Q: The target is a coil containing protein from an unclassified Caudoviricetes virus. Which part of its surface does this minibinder cover?

Target sequence: MSKVIYADCYDPDNRYVIYEDTPHEVVRNTYKWVNYKDKSGKLLPSPVQVLLKDLDKSHLETLCYFTLKGFPESVNKFMVDEWNYRIDMEI

Starting binder: SSSPKLTLNQAAQKLFQFIFSAPGVSVKEAEEEHKKIIKAVPEEDRAELEANFKKMLEALKEMEAQ

Predicted complex (target, then binder):
């Protein structure tokens, strides 16, 4: 039985889970990042959900770096796997 | 009464996504959000959440220094 490594806690109408053995092609189309502020640091009127595959390259790079500092291991895994996926797929 | 409950993993995820929104939050904003979130976590998990939060603060301070 696969271990759940991430469970959505943001969208009660569209809950999802990610398992330890979920292929990254599925993860990148499932995991949603939630932004609370715009680029200037102002709170958004509504937080914006972004699929992992749709994270800006510069934001993804920043998250790969900072997820090494101590956070849930699943988030670090998702960011690093997405970074490597983009390199492997030349995107 | 009841407050929403979060697992340790869910609480850490909420804190992380809040702190590392683009652009990031201030240390004061991060501390305020941590106070809110830690109340929703079982008492036995709060020490580990605190340890995770300290690491996030180190990263946030490093980001601000850039």
């Amino acid at each position: 039985m696969s271990k759940v490594i991430y469970a959505d806690c943001y969208d009660p109408d569209n809950r999802y889970v990610i398992y330890e053995d979920t292929p990254h092609e599925v993860v990148r189309n499932t995991y949603k990042w939630v932004n609370y502020k715009d680029k200037s640091g102002k709170l958004l009127p509504s937080p914006v959900q972004v699929l992992l595959k749709d994270l800006d390259k510069s934001h993804l790079e920043t998250l790969c770096y900072f997820t090494l500092k101590g956070f849930p291991e699943s988030v670090n895994k998702f960011m690093v796997d997405e970074w490597n996926y983009r390199i492997d797929m030349e995107i | 009464s009841s407050s929403p409950k979060l697992t340790l993993n869910q609480a850490a995820q909420k804190l992380f996504q809040f702190i590392f929104s683009a652009p990031g939050v201030s240390v004061k904003e991060a501390e305020e959000e941590h106070k809110k979130i830690i109340k929703a976590v079982p008492e036995e998990d709060r020490a580990e959440l605190e340890a995770n939060f300290k690491k996030m603060l180190e990263a946030l301070k490093e980001m601000e220094a850039q």

A: It covers a patch of strands, loops and helices, where aromatic side chains lie beside a lysine-rich loop. The binder meets it mainly through its first helix and the following loop, with smaller contributions from its second and third helices. All structures and outcomes here are computed, with each effect judged by comparing modelled interfaces, and none is measured.

Q: Take the best design so far as the baseline. How would the binder mutations Q13Y and V25G change the interaction with the target?

A: They likely wouldn't change it, according to the prediction. In helix 1, the binder's Gln13 rests against the target's Tyr6 and Pro72. Tyrosine instead touches Phe71 and hydrogen-bonds to Tyr31, while the binder's Gln17 loses its own bond to Tyr31. In the loop, Gly25 keeps little of valine's contact with the target's Lys37. These exchanges may cancel, and the baseline stays.

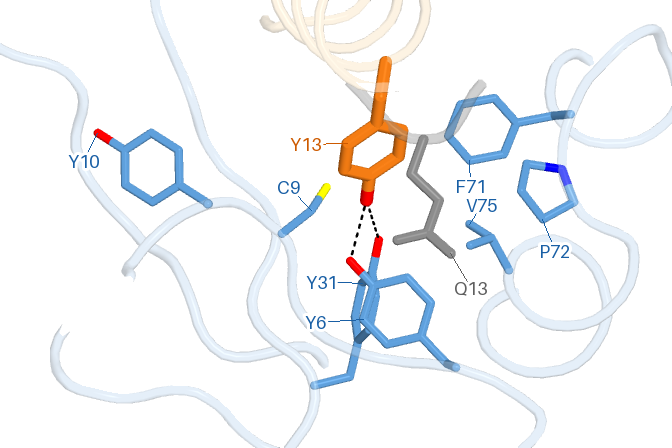
Q13Y near the target's Tyr6, Tyr31, Phe71 and Pro72, with the old side chain gray, the new one orange and target residues blue. These views use one predicted model apiece and draw its polar contacts as dashes; the discussion ignores those that don't recur across predictions.

Q: Can you tell me whether F18A with E62G improves or worsens binding?

A: It is predicted to worsen it. The binder's Phe18, in helix 1, lies against the target's Tyr36, while Glu62, in helix 3, only grazes the target's Tyr65. The variant cannot be placed reliably, so its contacts are unknown. Removing an aromatic ring or putting flexible glycine in a helix could each be costly.

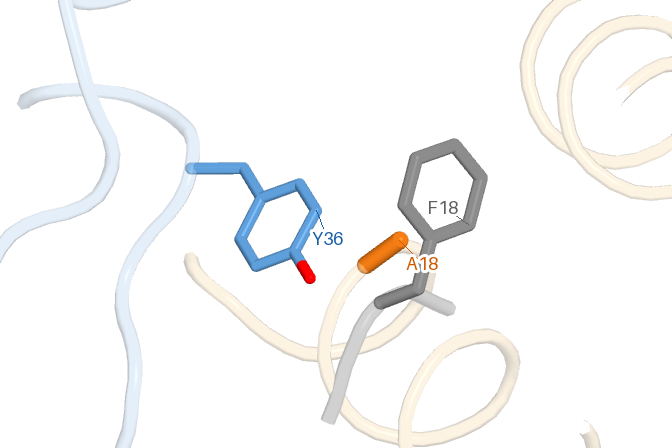
F18A beside the target's Tyr36.

Q: Does the variant with P23A and A59G retain, exceed or fall short of the baseline's binding?

A: It exceeds it in the prediction and becomes the baseline. The binder's loop residue Pro23 touches the target's Lys39, Ser40 and Gly41, whereas alanine keeps only Lys39. Gly59, in helix 3, loosens alanine's contact with the target's Phe66. Meanwhile the binder's Ala22 leaves the target's His59 and gains a backbone hydrogen bond to Asn35. Removing proline's rigid ring may let the loop settle better, though neither mutation is tested alone.

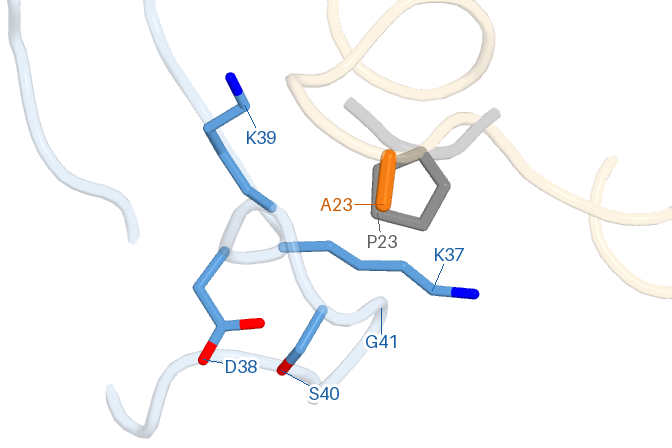
P23A beside the target's loop from Lys37 to Gly41.

Q: Say we engineer Q13M and M63L into the binder. Gain, loss or no real change?

A: A predicted gain, and both mutations carry forward. In this baseline, the binder's Gln13 hydrogen-bonds to the target's Tyr6 and touches Cys9. Methionine contacts Cys9 and Val75, a nonpolar setting that plausibly suits its flexible, greasy chain. The binder's Leu63, in helix 3, meets the target's Phe66 as methionine does. The binder's Gln17 also switches its hydrogen bond from the target's Tyr31 to the backbone of Val34.

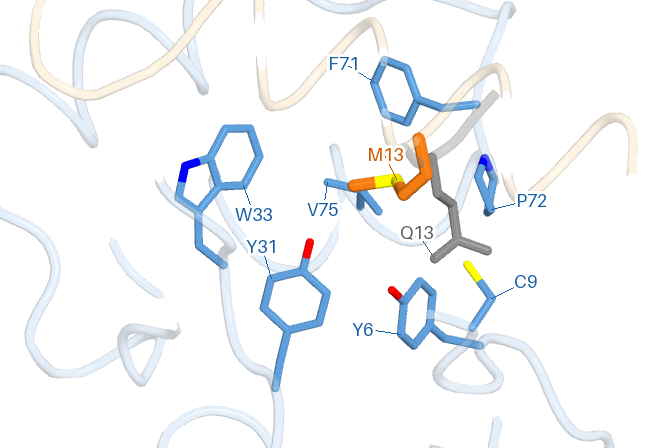
Q13M among the target's Tyr6, Cys9, Pro72 and Val75.

Q: Is there any binding penalty from Q10M with K14I?

A: Yes, a penalty is predicted. Both sit in helix 1. Met10 touches the target's Cys9 as glutamine does, but Ile14 hardly reaches the target's Tyr36, which Lys14 leans on. Lysine's long chain can lie along an aromatic ring, and shorter, branched isoleucine may be unable to replace it.

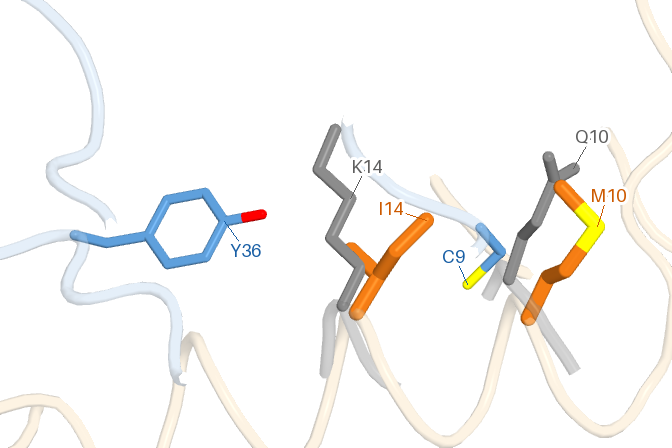
Q10M and K14I with the target's Cys9 and Tyr36.

Q: Does the variant with N9E and A23L bind more tightly than the baseline?

A: No, it is predicted to bind far less tightly. The binder's Asn9 just brushes the target's Cys9, and glutamate makes no lasting contact. Ala23 touches the target's Lys39, but Leu23 lies elsewhere, against His59 and Thr62. That suggests the bulkier side chain displaces the loop.

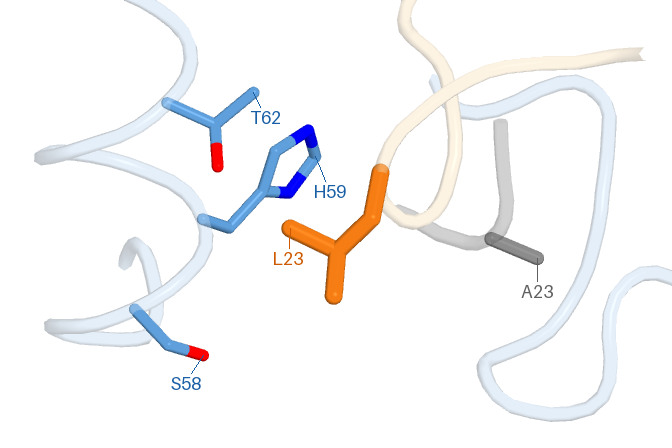
A23L near the target's Ser58, His59 and Thr62, with the old binder laid onto the new pose.

Q: How would S21T with E62A change the interaction?

A: It would be expected to weaken it. The binder's loop residue Ser21 hydrogen-bonds to the backbone of the target's Tyr36. Threonine keeps that bond, adds one to the Lys37 backbone and nestles against both residues. Ala62 loses glutamate's faint contact with the target's Phe66. The contacts mostly grow, so they don't explain the loss.

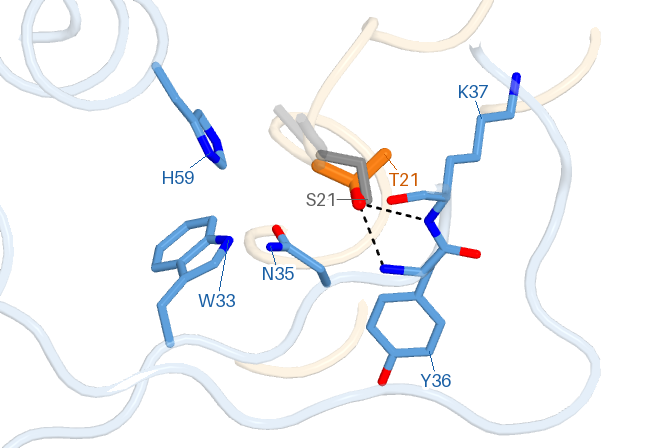
S21T near the target's Asn35, Tyr36 and Lys37.

Q: Can you tell me whether F18L with G59A improves or worsens binding?

A: It worsens it greatly in the prediction. The binder's Leu18 still meets the target's Tyr36, and Ala59 restores contact with the target's Phe66. Leucine may be a poor substitute for a flat ring against tyrosine, but G59A also undoes part of an earlier gain, so either could be responsible.

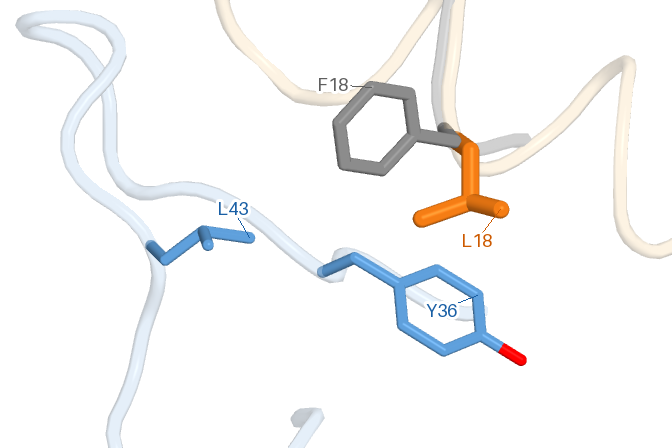
F18L with the target's Tyr36 and Leu43.

Q: Does the variant with A22G and L63M retain, exceed or fall short of the baseline's binding?

A: It falls far short, as modelled. In the baseline, the binder's Ala22 makes a backbone hydrogen bond to the target's Asn35, and its Leu63 touches the target's Phe66. No trustworthy arrangement emerges for the variant. Glycine may leave the loop too floppy, and the return to methionine may also contribute.

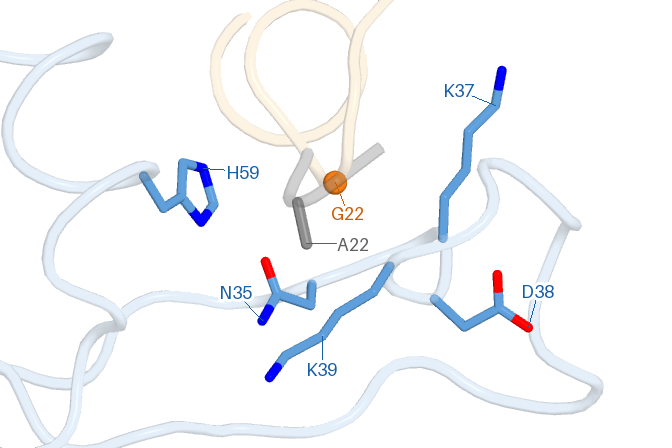
A22G near the target's Asn35, Lys37, Lys39 and His59.

Q: Say we introduce Q17H and A22D. Gain, loss or no real change?

A: A predicted loss. The binder's Gln17, in helix 1, lies across the target's Trp33, Val34 and Tyr36. Histidine keeps those neighbours but lacks glutamine's hydrogen bond to the Val34 backbone. Asp22 gives up alanine's bond to the target's Asn35 and touches His59, bringing its negative charge near the target's Asp56. Lost hydrogen bonds and repulsion are both plausible causes.

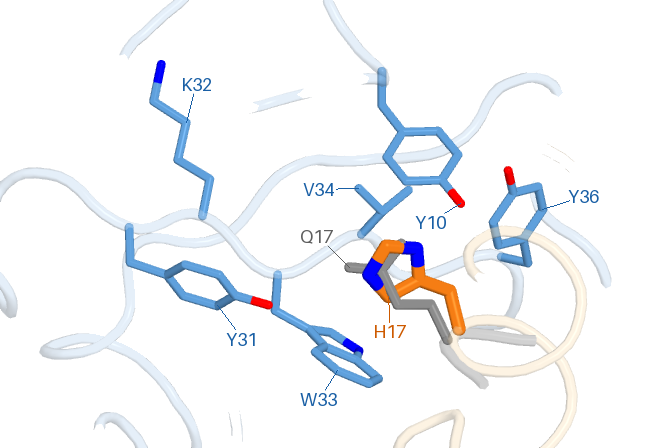
Q17H with the target's Trp33, Val34 and Tyr36.

Q: Any binding penalty from A12T with V25W?

A: None; the prediction is a large bonus, and this variant becomes the baseline. Thr12, in helix 1, touches the target's Phe71 as alanine does. Trp25 gives up valine's contact with the target's Lys37 and finds no stable partner on the target. However, the binder's Phe18 now also reaches the target's Lys37 and Leu43, and its Ala22 meets the target's His59. The benefit may therefore be indirect, and can't be assigned to either mutation.

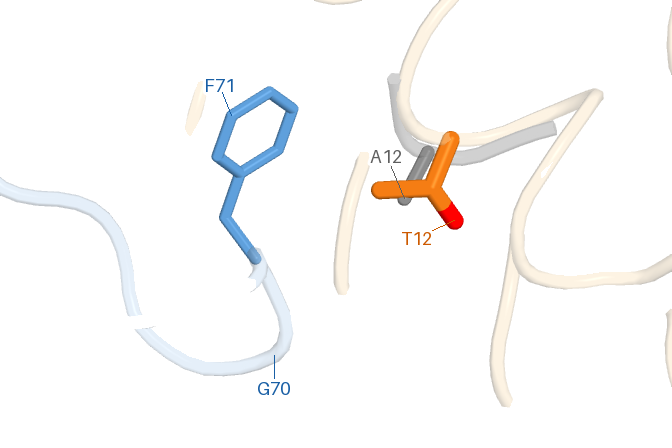
A12T beside the target's Gly70 and Phe71.

Q: Does the variant with F18H and F20P bind more tightly than the baseline?

A: No, far less tightly by prediction, and its placement is uncertain. In the baseline, the binder's Phe18 contacts the target's Tyr36, Lys37 and Leu43. Its loop residue Phe20 rests on the target's Phe66 and makes a backbone hydrogen bond to His59. Histidine is smaller and more polar, while proline removes the aromatic ring and restricts the backbone, so two anchors are probably disturbed together.

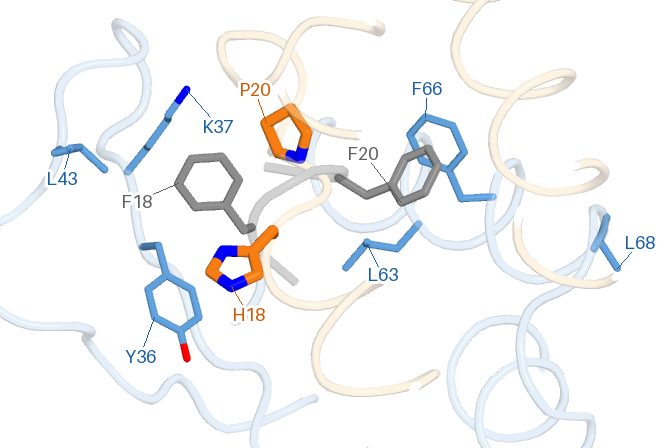
F20P and F18H with the target's Tyr36, Lys37, Leu43 and Phe66.

Q: How would F18Y with N52Q change the interaction?

A: It would weaken it greatly, the prediction says. The binder's Tyr18 keeps phenylalanine's partners, the target's Tyr36, Lys37 and Leu43. In helix 3, Asn52 touches the target's Gly70, whereas the longer glutamine only skims Phe71. The binder's Gln10 also loses its hydrogen bond to the backbone of the target's Cys9. Tyrosine's hydroxyl may be unwelcome, but these modest shifts don't clearly explain so large a drop.

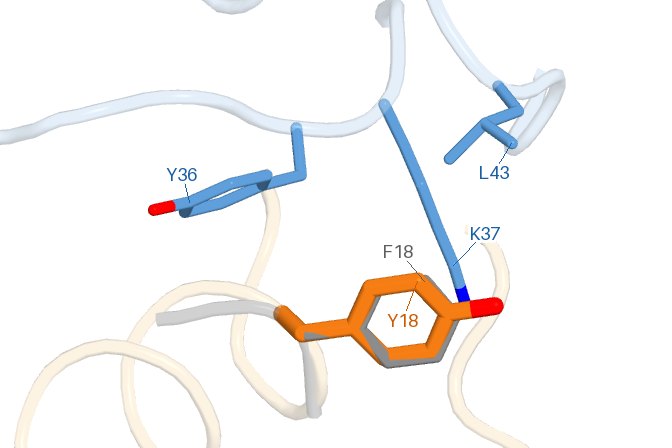
F18Y among the target's Tyr36, Lys37 and Leu43.

Q: Can you tell me whether K14E with F18L improves or worsens binding?

A: It is expected to worsen it sharply. The binder's Glu14 reverses lysine's charge and keeps little of its contact with the target's Tyr36. Leu18 holds on to Tyr36 but misses the target's Lys37 and Leu43. Both mutations seem to thin the packing around the same target loop.

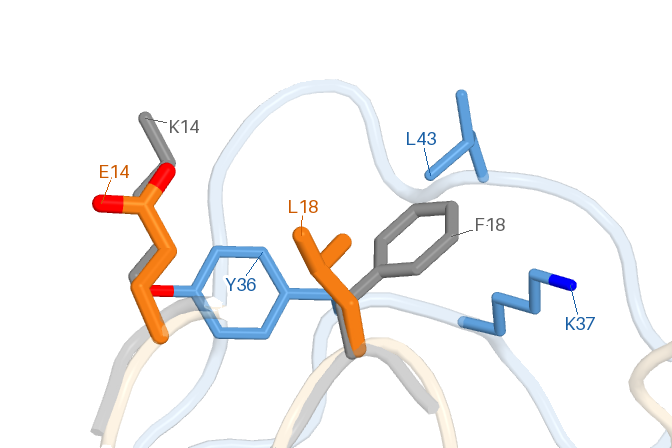
F18L and K14E near the target's Tyr36, Lys37 and Leu43.

Q: Does the variant with A23P and L63M retain, exceed or fall short of the baseline's binding?

A: It falls far short in the prediction. Both mutations restore starting residues. The binder's Ala23 sits against the target's Ser40, while proline only skirts Lys39, Ser40 and Gly41, and the neighbouring Gly24 loses its backbone hydrogen bond to the target's Lys37. The binder's Met63 keeps the target's Phe66 but loses Thr62. Proline may stiffen the loop in a less suitable shape.

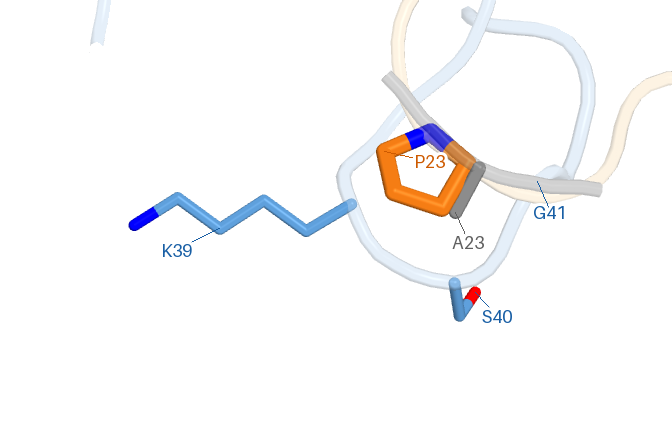
A23P beside the target's Lys39, Ser40 and Gly41.

Q: Say we put in M13H and L63R. Gain, loss or no real change?

A: A large predicted loss. The binder's Met13 now lies among the target's Cys9, Phe71, Pro72 and Val75. Histidine keeps only Val75 of these, touching Tyr6 and hydrogen-bonding to Ser74 instead. The binder's Arg63 still meets the target's Phe66 but loses Thr62, and its Gln17 no longer bonds to the target's Val34. Both mutations put polar groups where nonpolar ones appear to fit well.

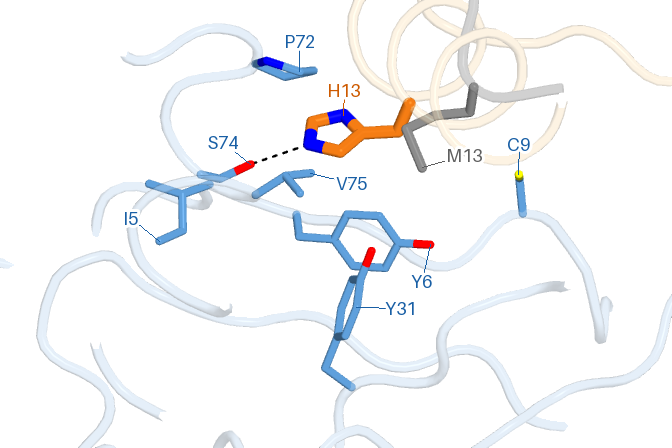
M13H among the target's Tyr6, Cys9, Pro72, Ser74 and Val75.

Q: Any binding penalty from F18L with E62N?

A: Yes, a heavy one is predicted. The binder's Leu18 again keeps the target's Tyr36 while losing Lys37 and Leu43, and Asn62 drops glutamate's contact with the target's Phe66. F18L accompanies a large loss with each partner mutation, which suggests that leucine cannot fill the ring's place.

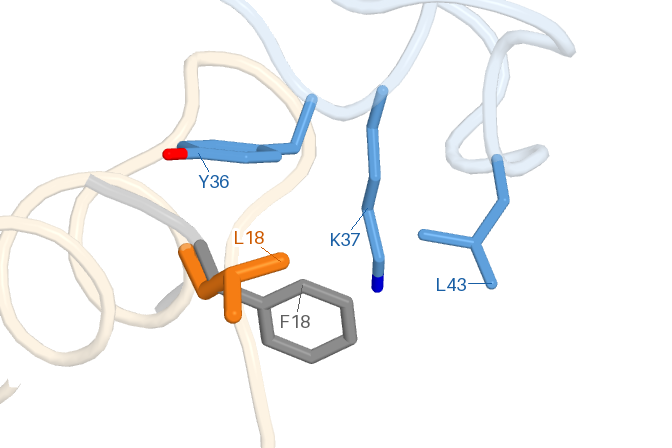
F18L with the target's Tyr36, Lys37 and Leu43.

Q: Does the variant with T12I and F16Y bind more tightly than the baseline?

A: No, about as tightly in the prediction, so the baseline stays. The binder's Ile12 loses threonine's contact with the target's Phe71. In helix 1, Phe16 lies among the target's Trp33, Leu63, Leu68 and Phe71, while tyrosine keeps Trp33 and trades the others for Pro72 and Val75. This broad nonpolar surface seems able to accept either ring.

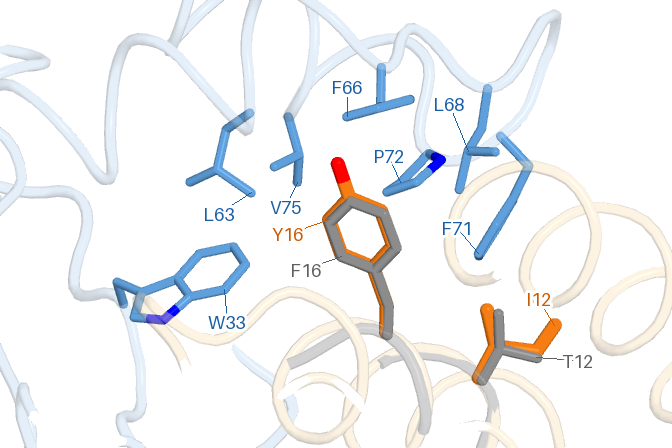
F16Y and T12I with the target's Trp33, Leu63, Leu68, Phe71, Pro72 and Val75.

Q: Which design comes out best overall?

A: The one carrying A12T, Q13M, P23A, V25W, A59G and M63L. It is predicted to bind far better than the start, with a confidently modelled interface.

Its sequence: SSSPKLTLNQATMKLFQFIFSAAGWSVKEAEEEHKKIIKAVPEEDRAELEANFKKMLEGLKELEAQ

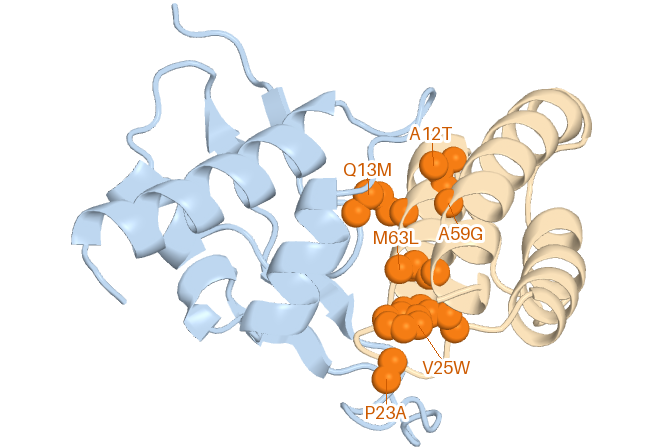
The whole final complex, with the target pale blue, the binder pale orange and side chains that differ from the start as orange spheres.

Q: What does this target want from a binder?

A: Mutations come in pairs here, so preferences at single positions are inferences. In helix 1, the predictions favor Phe18 against the target's Tyr36, Lys37 and Leu43, an aromatic ring at 16 beside the target's Trp33, and nonpolar Met13 near the target's Phe71, Pro72 and Val75. They also favor keeping the binder's long Lys14 on the target's Tyr36, and its Gln17 bonded to the backbone of the target's Val34.

In the binder's loop, they favor Phe20 against the target's Phe66 and small alanines at 22 and 23. In helix 3, Glu62 and Leu63 complete the cover of that same phenylalanine. The binder's Thr12 and Trp25 are favored as a pair, as are Ala23 and Gly59, though their own contacts explain little.

The predictions argue against replacing the binder's Phe18, even with leucine or tyrosine. They also disfavor proline at 20 or 23, a bulky residue at 23, glycine or aspartate at 22, and histidine at 13 combined with arginine at 63.